A nanobody against an archaeal RelE/StbE family toxin

The target was an addiction module toxin of the RelE/StbE family from an uncultured archaeon, possibly a single domain of it, with this sequence: MEYQIIWSIKAADQMRSFDRSVAKRIHEKVDQLYQNPERFVEKLVRYPYYRLRVGDYRVILDIKHESVRILILKVGHRSKIYER

The starting binder was a nanobody of 116 residues, numbered here sequentially and not by an antibody scheme: EVQLVESGGGLVQAGGSLRLFCAASGFTISGNAMAWLRQAPGKRREWVALIIAGVYTLYADSVKDRFTISRDNAKNTVSLQMNSLKPEDTAIYFCARGGSLFASLWGQGTQVTVSS

Co-folded model of the target and the binder:
Amino acid sequence: MEYQIIWSIKAADQMRSFDRSVAKRIHEKVDQLYQNPERFVEKLVRYPYYRLRVGDYRVILDIKHESVRILILKVGHRSKIYER
Amino acid sequence: EVQLVESGGGLVQAGGSLRLFCAASGFTISGNAMAWLRQAPGKRREWVALIIAGVYTLYADSVKDRFTISRDNAKNTVSLQMNSLKPEDTAIYFCARGGSLFASLWGQGTQVTVSS
């Protein structure tokens, strides 16, 4: 089953804060989620979202099984990703 | 049916310009990461440019400042403006849904040939 990957404007804007090598690693890892996303993500405790680890960076995402979509909600360094 | 169709390739002299187009059907490009990749004869396919959600773009070092990726949500198309073309830019150019070599959907490609 192949998921369509949809980026939020917020997550796309956050990619601007990373240098080229980090941004490349992040979008490559995100692309791999289109098949079997559960192989790569961790369900967050106490939140209805998932996390993809990319070195010291994290991608927060939602998996919509009914519409077969993955929503990329935000991306950032592990030390900052949980701040509001 | 979900597909991507590239156009705009051709023969151009070094130093010239060319604009490639990619028409998407069966899905909307607006929230997707979209990319251009290329493959020269005898070489591996390489990533060229990426656009995410119309706000984030990234370019390979070899094309930075010469190529511009853009999109038109109303026409559901992605474009690649190629300026200051060099013979080493000669390749088949592919549009892809996804930002990398792991893209989920590819077009058939359009040939770009840059003569010296």
């Amino acid at each position: 089953m192949e998921y369509q990957i949809i980026w939020s404007i917020k997550a796309a804007d956050q990619m601007r804060s990373f240098d080229r090598s980090v941004a490349k690693r992040i979008h490559e890892k995100v692309d791999q989620l289109y098949q079997n996303p559960e192989r790569f993500v961790e369900k967050l405790v106490r939140y209805p979202y998932y996390r993809l680890r990319v070195g010291d960076y994290r991608v927060i995402l939602d998996i919509k099984h009914e519409s077969v979509r993955i929503l990329i909600l935000k991306v950032g360094h592990r030390s900052k990703i949980y701040e509001r | 049916e979900v597909q991507l169709v590239e156009s705009g390739g051709g023969l151009v002299q070094a130093g010239g310009s060319l604009r490639l187009f990619c028409a998407a059907s069966g899905f909307t490009i607006s929230g997707n990461a979209m990319a251009w990749l290329r493959q020269a004869p005898g070489k591996r396919r390489e990533w060229v440019a990426l656009i995410i959600a119309g706000v984030y773009t990234l370019y390979a070092d070899s094309v930075k400042d010469r190529f511009t990726i853009s999109r038109d949500n109303a026409k559901n198309t992605v474009s690649l403006q190629m300026n200051s073309l060099k013979p080493e830019d000669t390749a088949i150019y592919f549009c892809a849904r996804g930002g990398s070599l792991f893209a989920s959907l590819w077009g058939q490609g359009t040939q770009v040939t840059v003569s010296s």

The site on the target ran from Glu2 through a strand (Gln4 to Trp7) to helical residues between Ile9 and Tyr34. The nanobody's CDR1 lay along the strand, CDR2 faced Trp7, Ala12, Met15, Arg16, Arg20 and His27, and CDR3 met the stretch from His27 to Tyr34. All structures and changes in binding described here were predicted, and none was measured. Each mutant was made from the working design, the best so far, and compared with it.

The first mutation was Phe102 to Asn in CDR3, where the phenyl ring had rested on the target's Gln32. It was computed to be favorable and was carried forward. The asparagine only grazed the target's Glu28, Asp31, Gln32 and Tyr34. No new bond explained the gain, though a small amide may have suited these largely polar surroundings better than a hydrophobic ring.

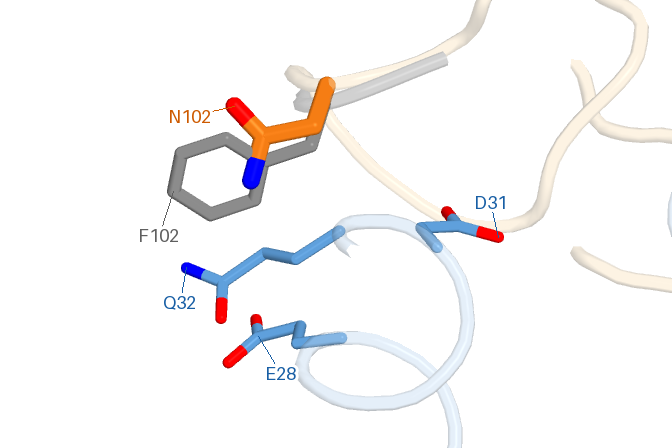
Binder Phe102 to Asn beside target Glu28, Asp31 and Gln32, with the old side chain in gray, the new one in orange and the target's residues in blue. Here and below, any dashes link polar atoms that lie close in one sampled model; the text counts only contacts that most of the models share.

The next mutant combined Gly31 to His in CDR1 with Gly99 to Ser in CDR3. The backbone of Gly31 had been hydrogen-bonded to that of the target's Trp7, and the backbone of Gly99 to the target's His27 and Asp31. The pair was computed to be favorable, and both joined the working design. His31 kept the backbone pairing, added a side-chain hydrogen bond to the Trp7 backbone and lay against the target's Ile6 and Ile9. Ser99 kept the backbone bond to Asp31, nestled against His27 and bonded to both through its hydroxyl. In CDR2, Val55 gained contact with the target's Ile9 and Tyr56 with Ala23, while Ile52 left Ala12. Both new side chains plausibly filled space that glycine had left empty, but their contributions could not be separated.

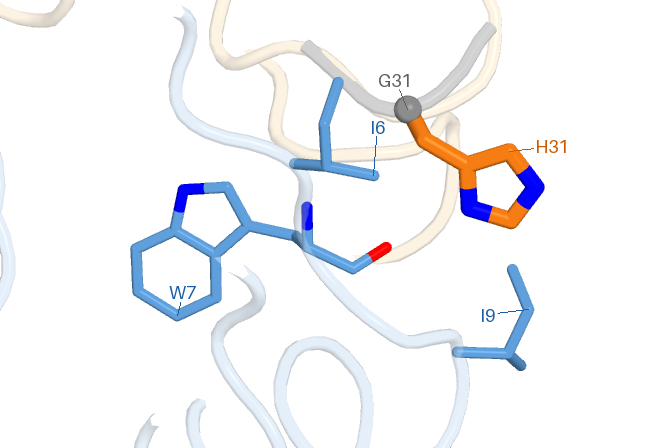
Binder Gly31 to His with target Ile6, Trp7 and Ile9.

In CDR1, Ala33, which just brushed the target's Trp7, was changed to Thr. This was computed to be strongly unfavorable. Threonine made no more of Trp7, and the binder's His31 lost its hydrogen bonds to that residue and its contact with Ile6. New contacts from the binder's Lys64 to the target's Arg20, and from Asn102 to Tyr34, did not compensate. The branched side chain probably nudged CDR1 away from the strand.

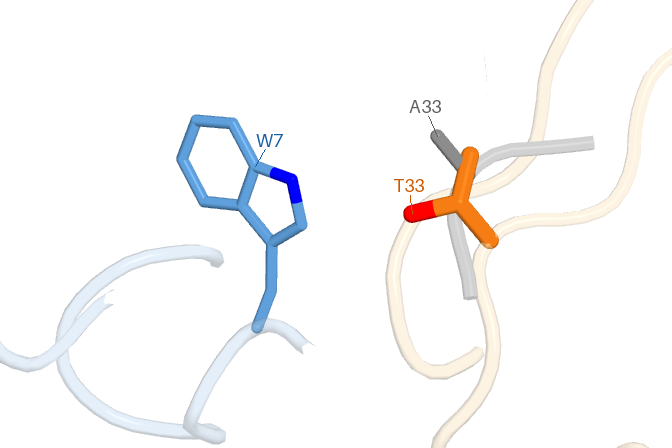
Binder Ala33 to Thr beside target Trp7.

Leu58 of CDR2, which lay against the target's Arg20 and Lys24, was then changed to Asp. The computed effect was favorable, and the mutation was kept. The aspartate gave up Lys24 but stayed against Arg20 and formed a salt bridge with it, while the binder's Val55 gained contact with the target's Arg16. A carboxylate presumably complemented this basic patch better than leucine, especially as it preserved the packing on the arginine.

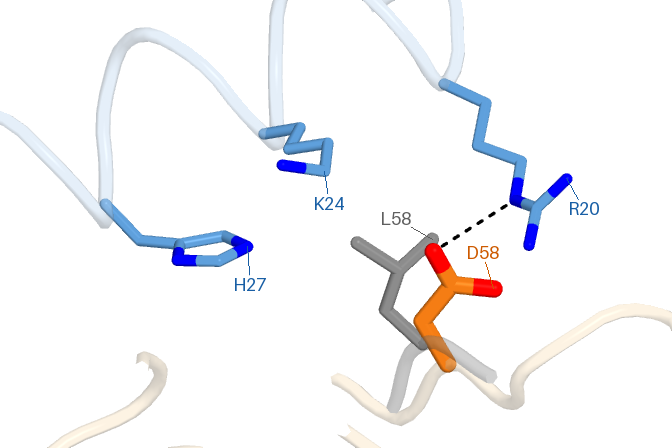
Binder Leu58 to Asp with target Arg20, Lys24 and His27.

Another CDR2 mutation, Ile52 to Tyr, replaced a side chain that rested on the target's Trp7. It was computed to be strongly unfavorable. The mutant could not be placed on the target reliably, so its contacts were unknown. The long, rigid ring may not have fitted the space beside the tryptophan.

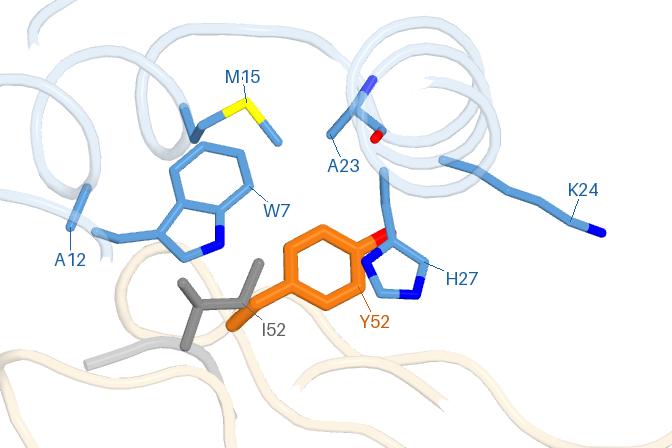
Binder Ile52 to Tyr with target Trp7, Ala12, Met15, Ala23, Lys24 and His27.

Ser104 in CDR3 sat against the target's Tyr34 and was changed to Met. The change was computed to be unfavorable. Methionine lay on the same tyrosine and found no other partner, so the contacts offered no clear explanation.

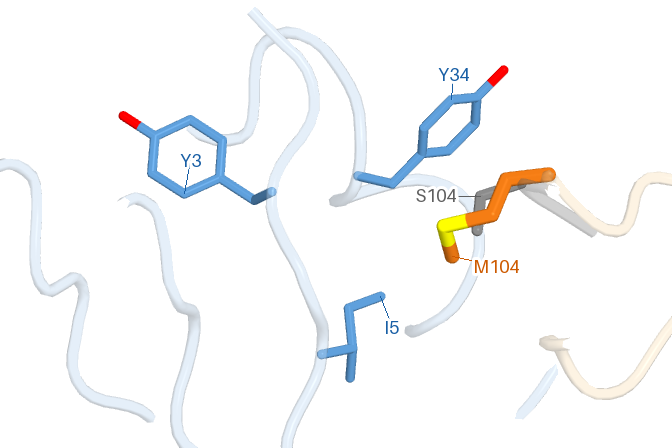
Binder Ser104 to Met with target Tyr3, Ile5 and Tyr34.

Ser100 to Gln altered a CDR3 residue that hydrogen-bonded to the target's Asp31 through both backbone and side chain. Its computed effect was unfavorable. Glutamine kept the backbone bond and leaned on the target's Glu28, but the side-chain bond disappeared, as did the contact between the binder's Val55 and the target's Arg16. The amide probably sat too far from the backbone to take the place of the serine hydroxyl.

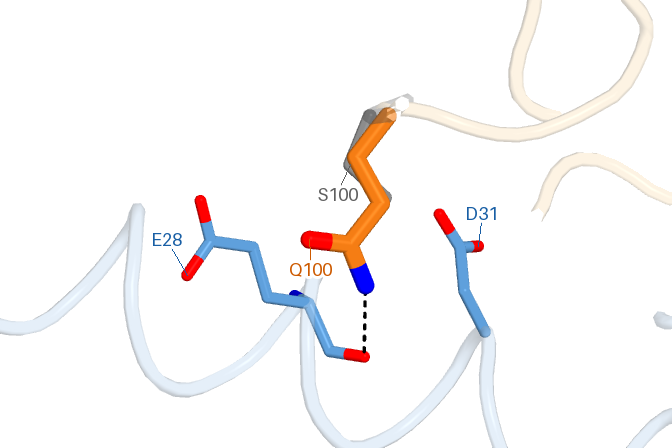
Binder Ser100 to Gln with target Glu28 and Asp31.

Two CDR3 neighbors were changed together, Gly98 to Phe and Ser99 to Arg. Gly98 had only skimmed the target's Asp31, whereas Ser99 bonded to Asp31 and to both the side chain and backbone of His27. This mutant was computed to be strongly unfavorable. The nanobody shifted on the target, and neither new residue held a stable contact. The binder's Ser100 also lost its bonds to Asp31, and Ser104 left Tyr34. The added bulk seemed to have pushed the loop off the helix.

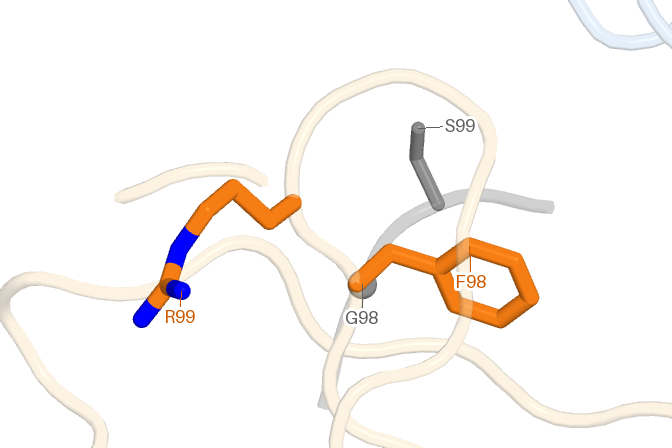
Binder Gly98 to Phe and Ser99 to Arg, with the earlier binder laid onto the mutant's pose and no target residue near enough to draw.

Val55 to His replaced a CDR2 side chain in contact with the target's Ile9, Ala12, Asp13 and Arg16. The computed result was unfavorable. Histidine stayed against Ile9, Ala12 and Asp13 and hydrogen-bonded to Asp13, but it met Arg16 through a backbone hydrogen bond instead of packing on it. The close fit of a compact aliphatic group was apparently worth more than the new polar contacts.

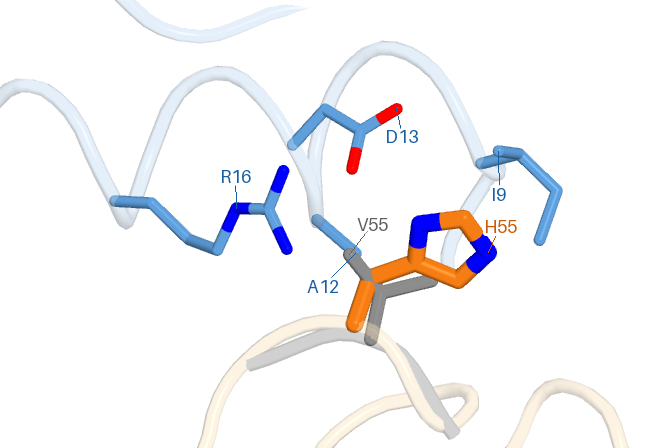
Binder Val55 to His with target Ile9, Ala12, Asp13 and Arg16.

Ala33 to Met was paired with Gly98 to Lys, at binder positions that had made only glancing contact with the target's Trp7 and Asp31, respectively. Together they were computed to be strongly unfavorable. Met33 reached the target's His27 and Asp31, and Lys98 lay on Tyr34, but the binder's Ser99 lost its packing and hydrogen bonds with His27. The longer side chains may have crowded the serine out, although neither could be blamed individually.

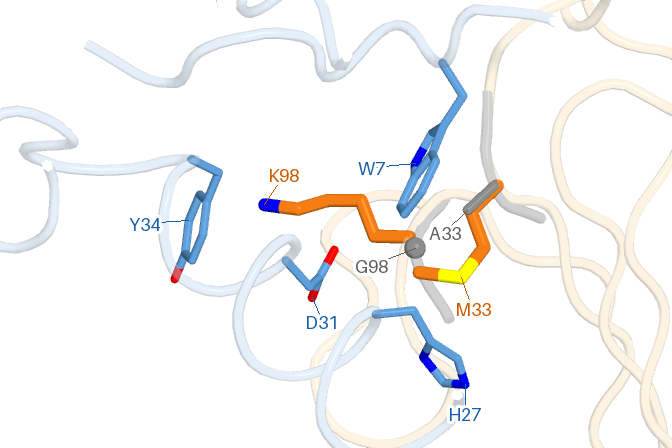
Binder Ala33 to Met and Gly98 to Lys with target Trp7, His27, Asp31 and Tyr34.

Ser99 to Arg was also made alone, again replacing the serine bonded to the target's His27 and Asp31. This was computed to be unfavorable. Arginine formed a salt bridge with the target's Glu28, bonded to His27 and kept the backbone bond to Asp31, but it lay against the like-charged Lys24. The hydroxyl's bonds to Asp31 and the His27 backbone were gone, as was the side-chain bond from the binder's Ser100 to Asp31. Repulsion and lost bonds probably outweighed the salt bridge. The loss was smaller than with Phe98 present, suggesting that the phenylalanine had added to the earlier disruption.

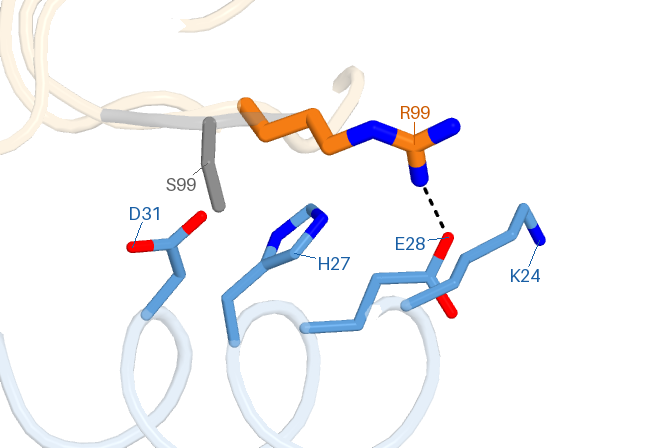
Binder Ser99 to Arg with target Lys24, His27, Glu28 and Asp31.

In CDR2, Tyr56 to Gln was combined with Asp58 to His. The tyrosine had covered the target's Met15, Arg16 and Ala23, and the aspartate had paired with Arg20. The combination was computed to be strongly unfavorable, and no dependable binding mode emerged. It removed a broad aromatic surface and a complementary charge at once, and either loss could have been responsible.

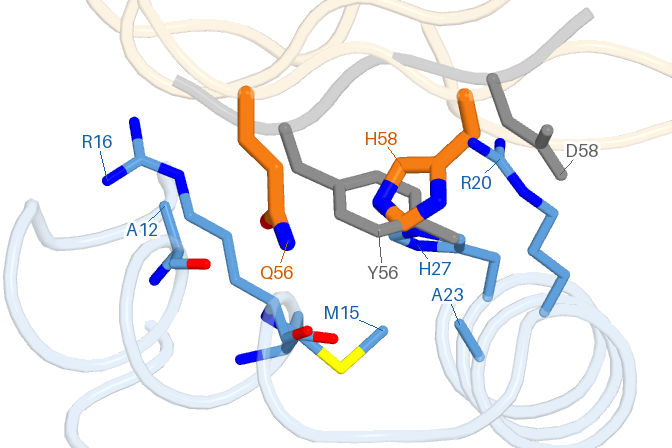
Binder Tyr56 to Gln and Asp58 to His with target Ala12, Met15, Arg16, Arg20, Ala23 and His27.

A further mutant carried Val55 to Tyr and Asn102 to Val. Val55 had touched the target's Ile9, Ala12, Asp13 and Arg16, while Asn102 sat loosely by Asp31, Gln32 and Tyr34. The computed effect was strongly unfavorable. Tyr55 kept its other partners but lost Arg16, and Val102 settled on Tyr34. As with histidine, a ring at position 55 may have fitted the helix poorly, but a hydrophobic residue at 102 could also have contributed.

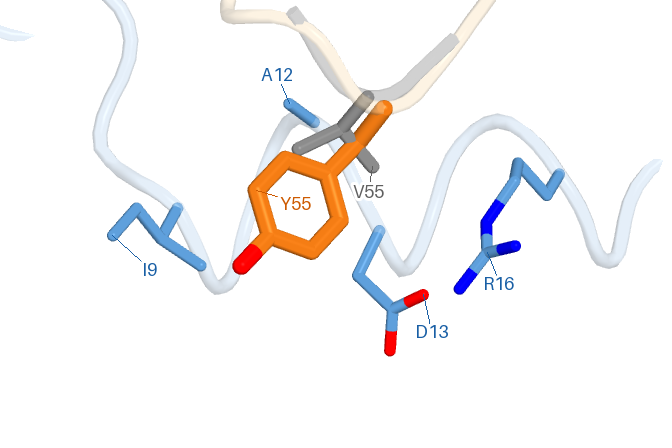
Binder Val55 to Tyr with target Ile9, Ala12, Asp13 and Arg16.

Ser104, the binder's contact with the target's Tyr34, was next changed to Asp. That substitution was computed to be unfavorable. The aspartate still lay on Tyr34 but brought its negative charge near the target's Glu2. Repulsion was a likely cost, though it could not account for the similar result with uncharged methionine.

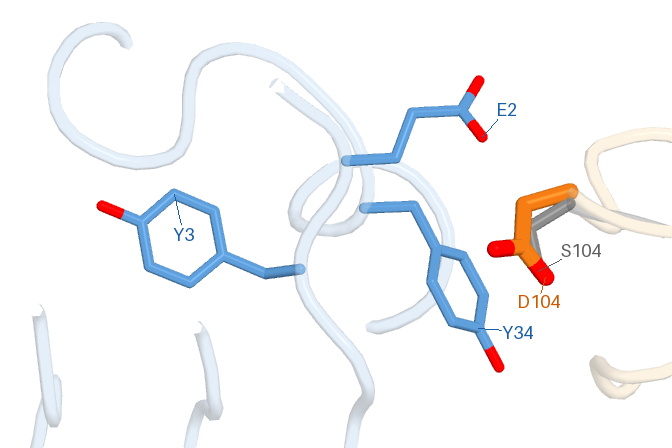
Binder Ser104 to Asp with target Glu2, Tyr3 and Tyr34.

Ile52 to Met and Asp58 to Asn together altered the binder's contact with the target's Trp7 and its salt bridge with Arg20. They were computed to be strongly unfavorable, and the placement of the nanobody became uncertain. Although both substitutions looked conservative, one gave up a branched shape and the other a charge, and their effects could not be told apart.

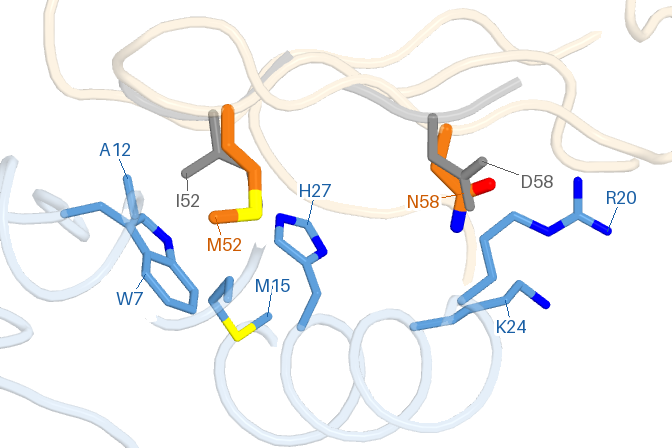
Binder Ile52 to Met and Asp58 to Asn with target Trp7, Ala12, Met15, Arg20, Lys24 and His27.

Ile52 to Arg changed only the binder residue resting on the target's Trp7. This was computed to be strongly unfavorable, again without a trustworthy model of the complex. Taken with the tyrosine mutant, it suggested a snug hydrophobic space with little room for a longer side chain.

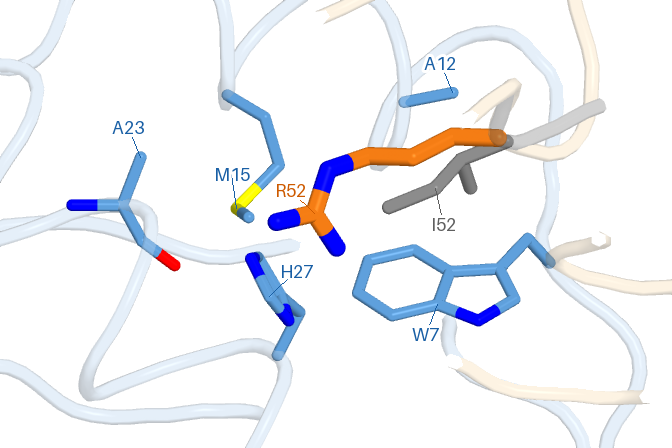
Binder Ile52 to Arg, laid onto the working design's pose, with target Trp7, Ala12, Met15, Ala23 and His27.

The best design overall carried Gly31 to His, Leu58 to Asp, Gly99 to Ser and Phe102 to Asn. It was computed to be far more favorable than the starting nanobody, and its interface was predicted with confidence. Its sequence was: EVQLVESGGGLVQAGGSLRLFCAASGFTISHNAMAWLRQAPGKRREWVALIIAGVYTDYADSVKDRFTISRDNAKNTVSLQMNSLKPEDTAIYFCARGSSLNASLWGQGTQVTVSS

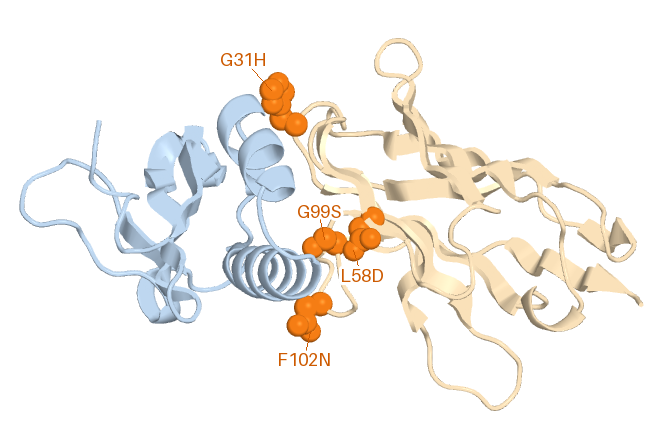
The whole final complex, with the target in pale blue, the binder in pale orange and the side chains that differ from the start as orange spheres.

The predictions favored a binder that held the target's strand, its basic patch and the helix around His27 and Asp31 together. At the strand, the binder's His31 paired with the Trp7 backbone and covered Ile6 and Ile9. In CDR2, compact aliphatic side chains were preferred, with Ile52 on the target's Trp7 and Val55 between Ile9 and Arg16, while the aromatic Tyr56 covered Met15, Arg16 and Ala23. The target's Arg20 suited negative charge, supplied by the binder's Asp58 and Asp61. The binder's Leu50 on His27 and the Tyr59 backbone on Arg20 also contributed contacts but, like Asp61, were never varied. In CDR3, the models favored short hydroxyl side chains at 99 and 100 for the target's His27 and Asp31, a small polar residue at 102, and serine at 104 against Tyr34.

The same predictions argued against enlarging binder positions 33 and 98, placing long side chains at 52, 99 or 100 or rings at 55, and bringing like charges near the target's Lys24 or Glu2. Mutants that removed the charge at 58 also fared poorly, though always with a second mutation present. A new hydrogen bond or salt bridge was not predicted to help when it displaced close contacts already in place.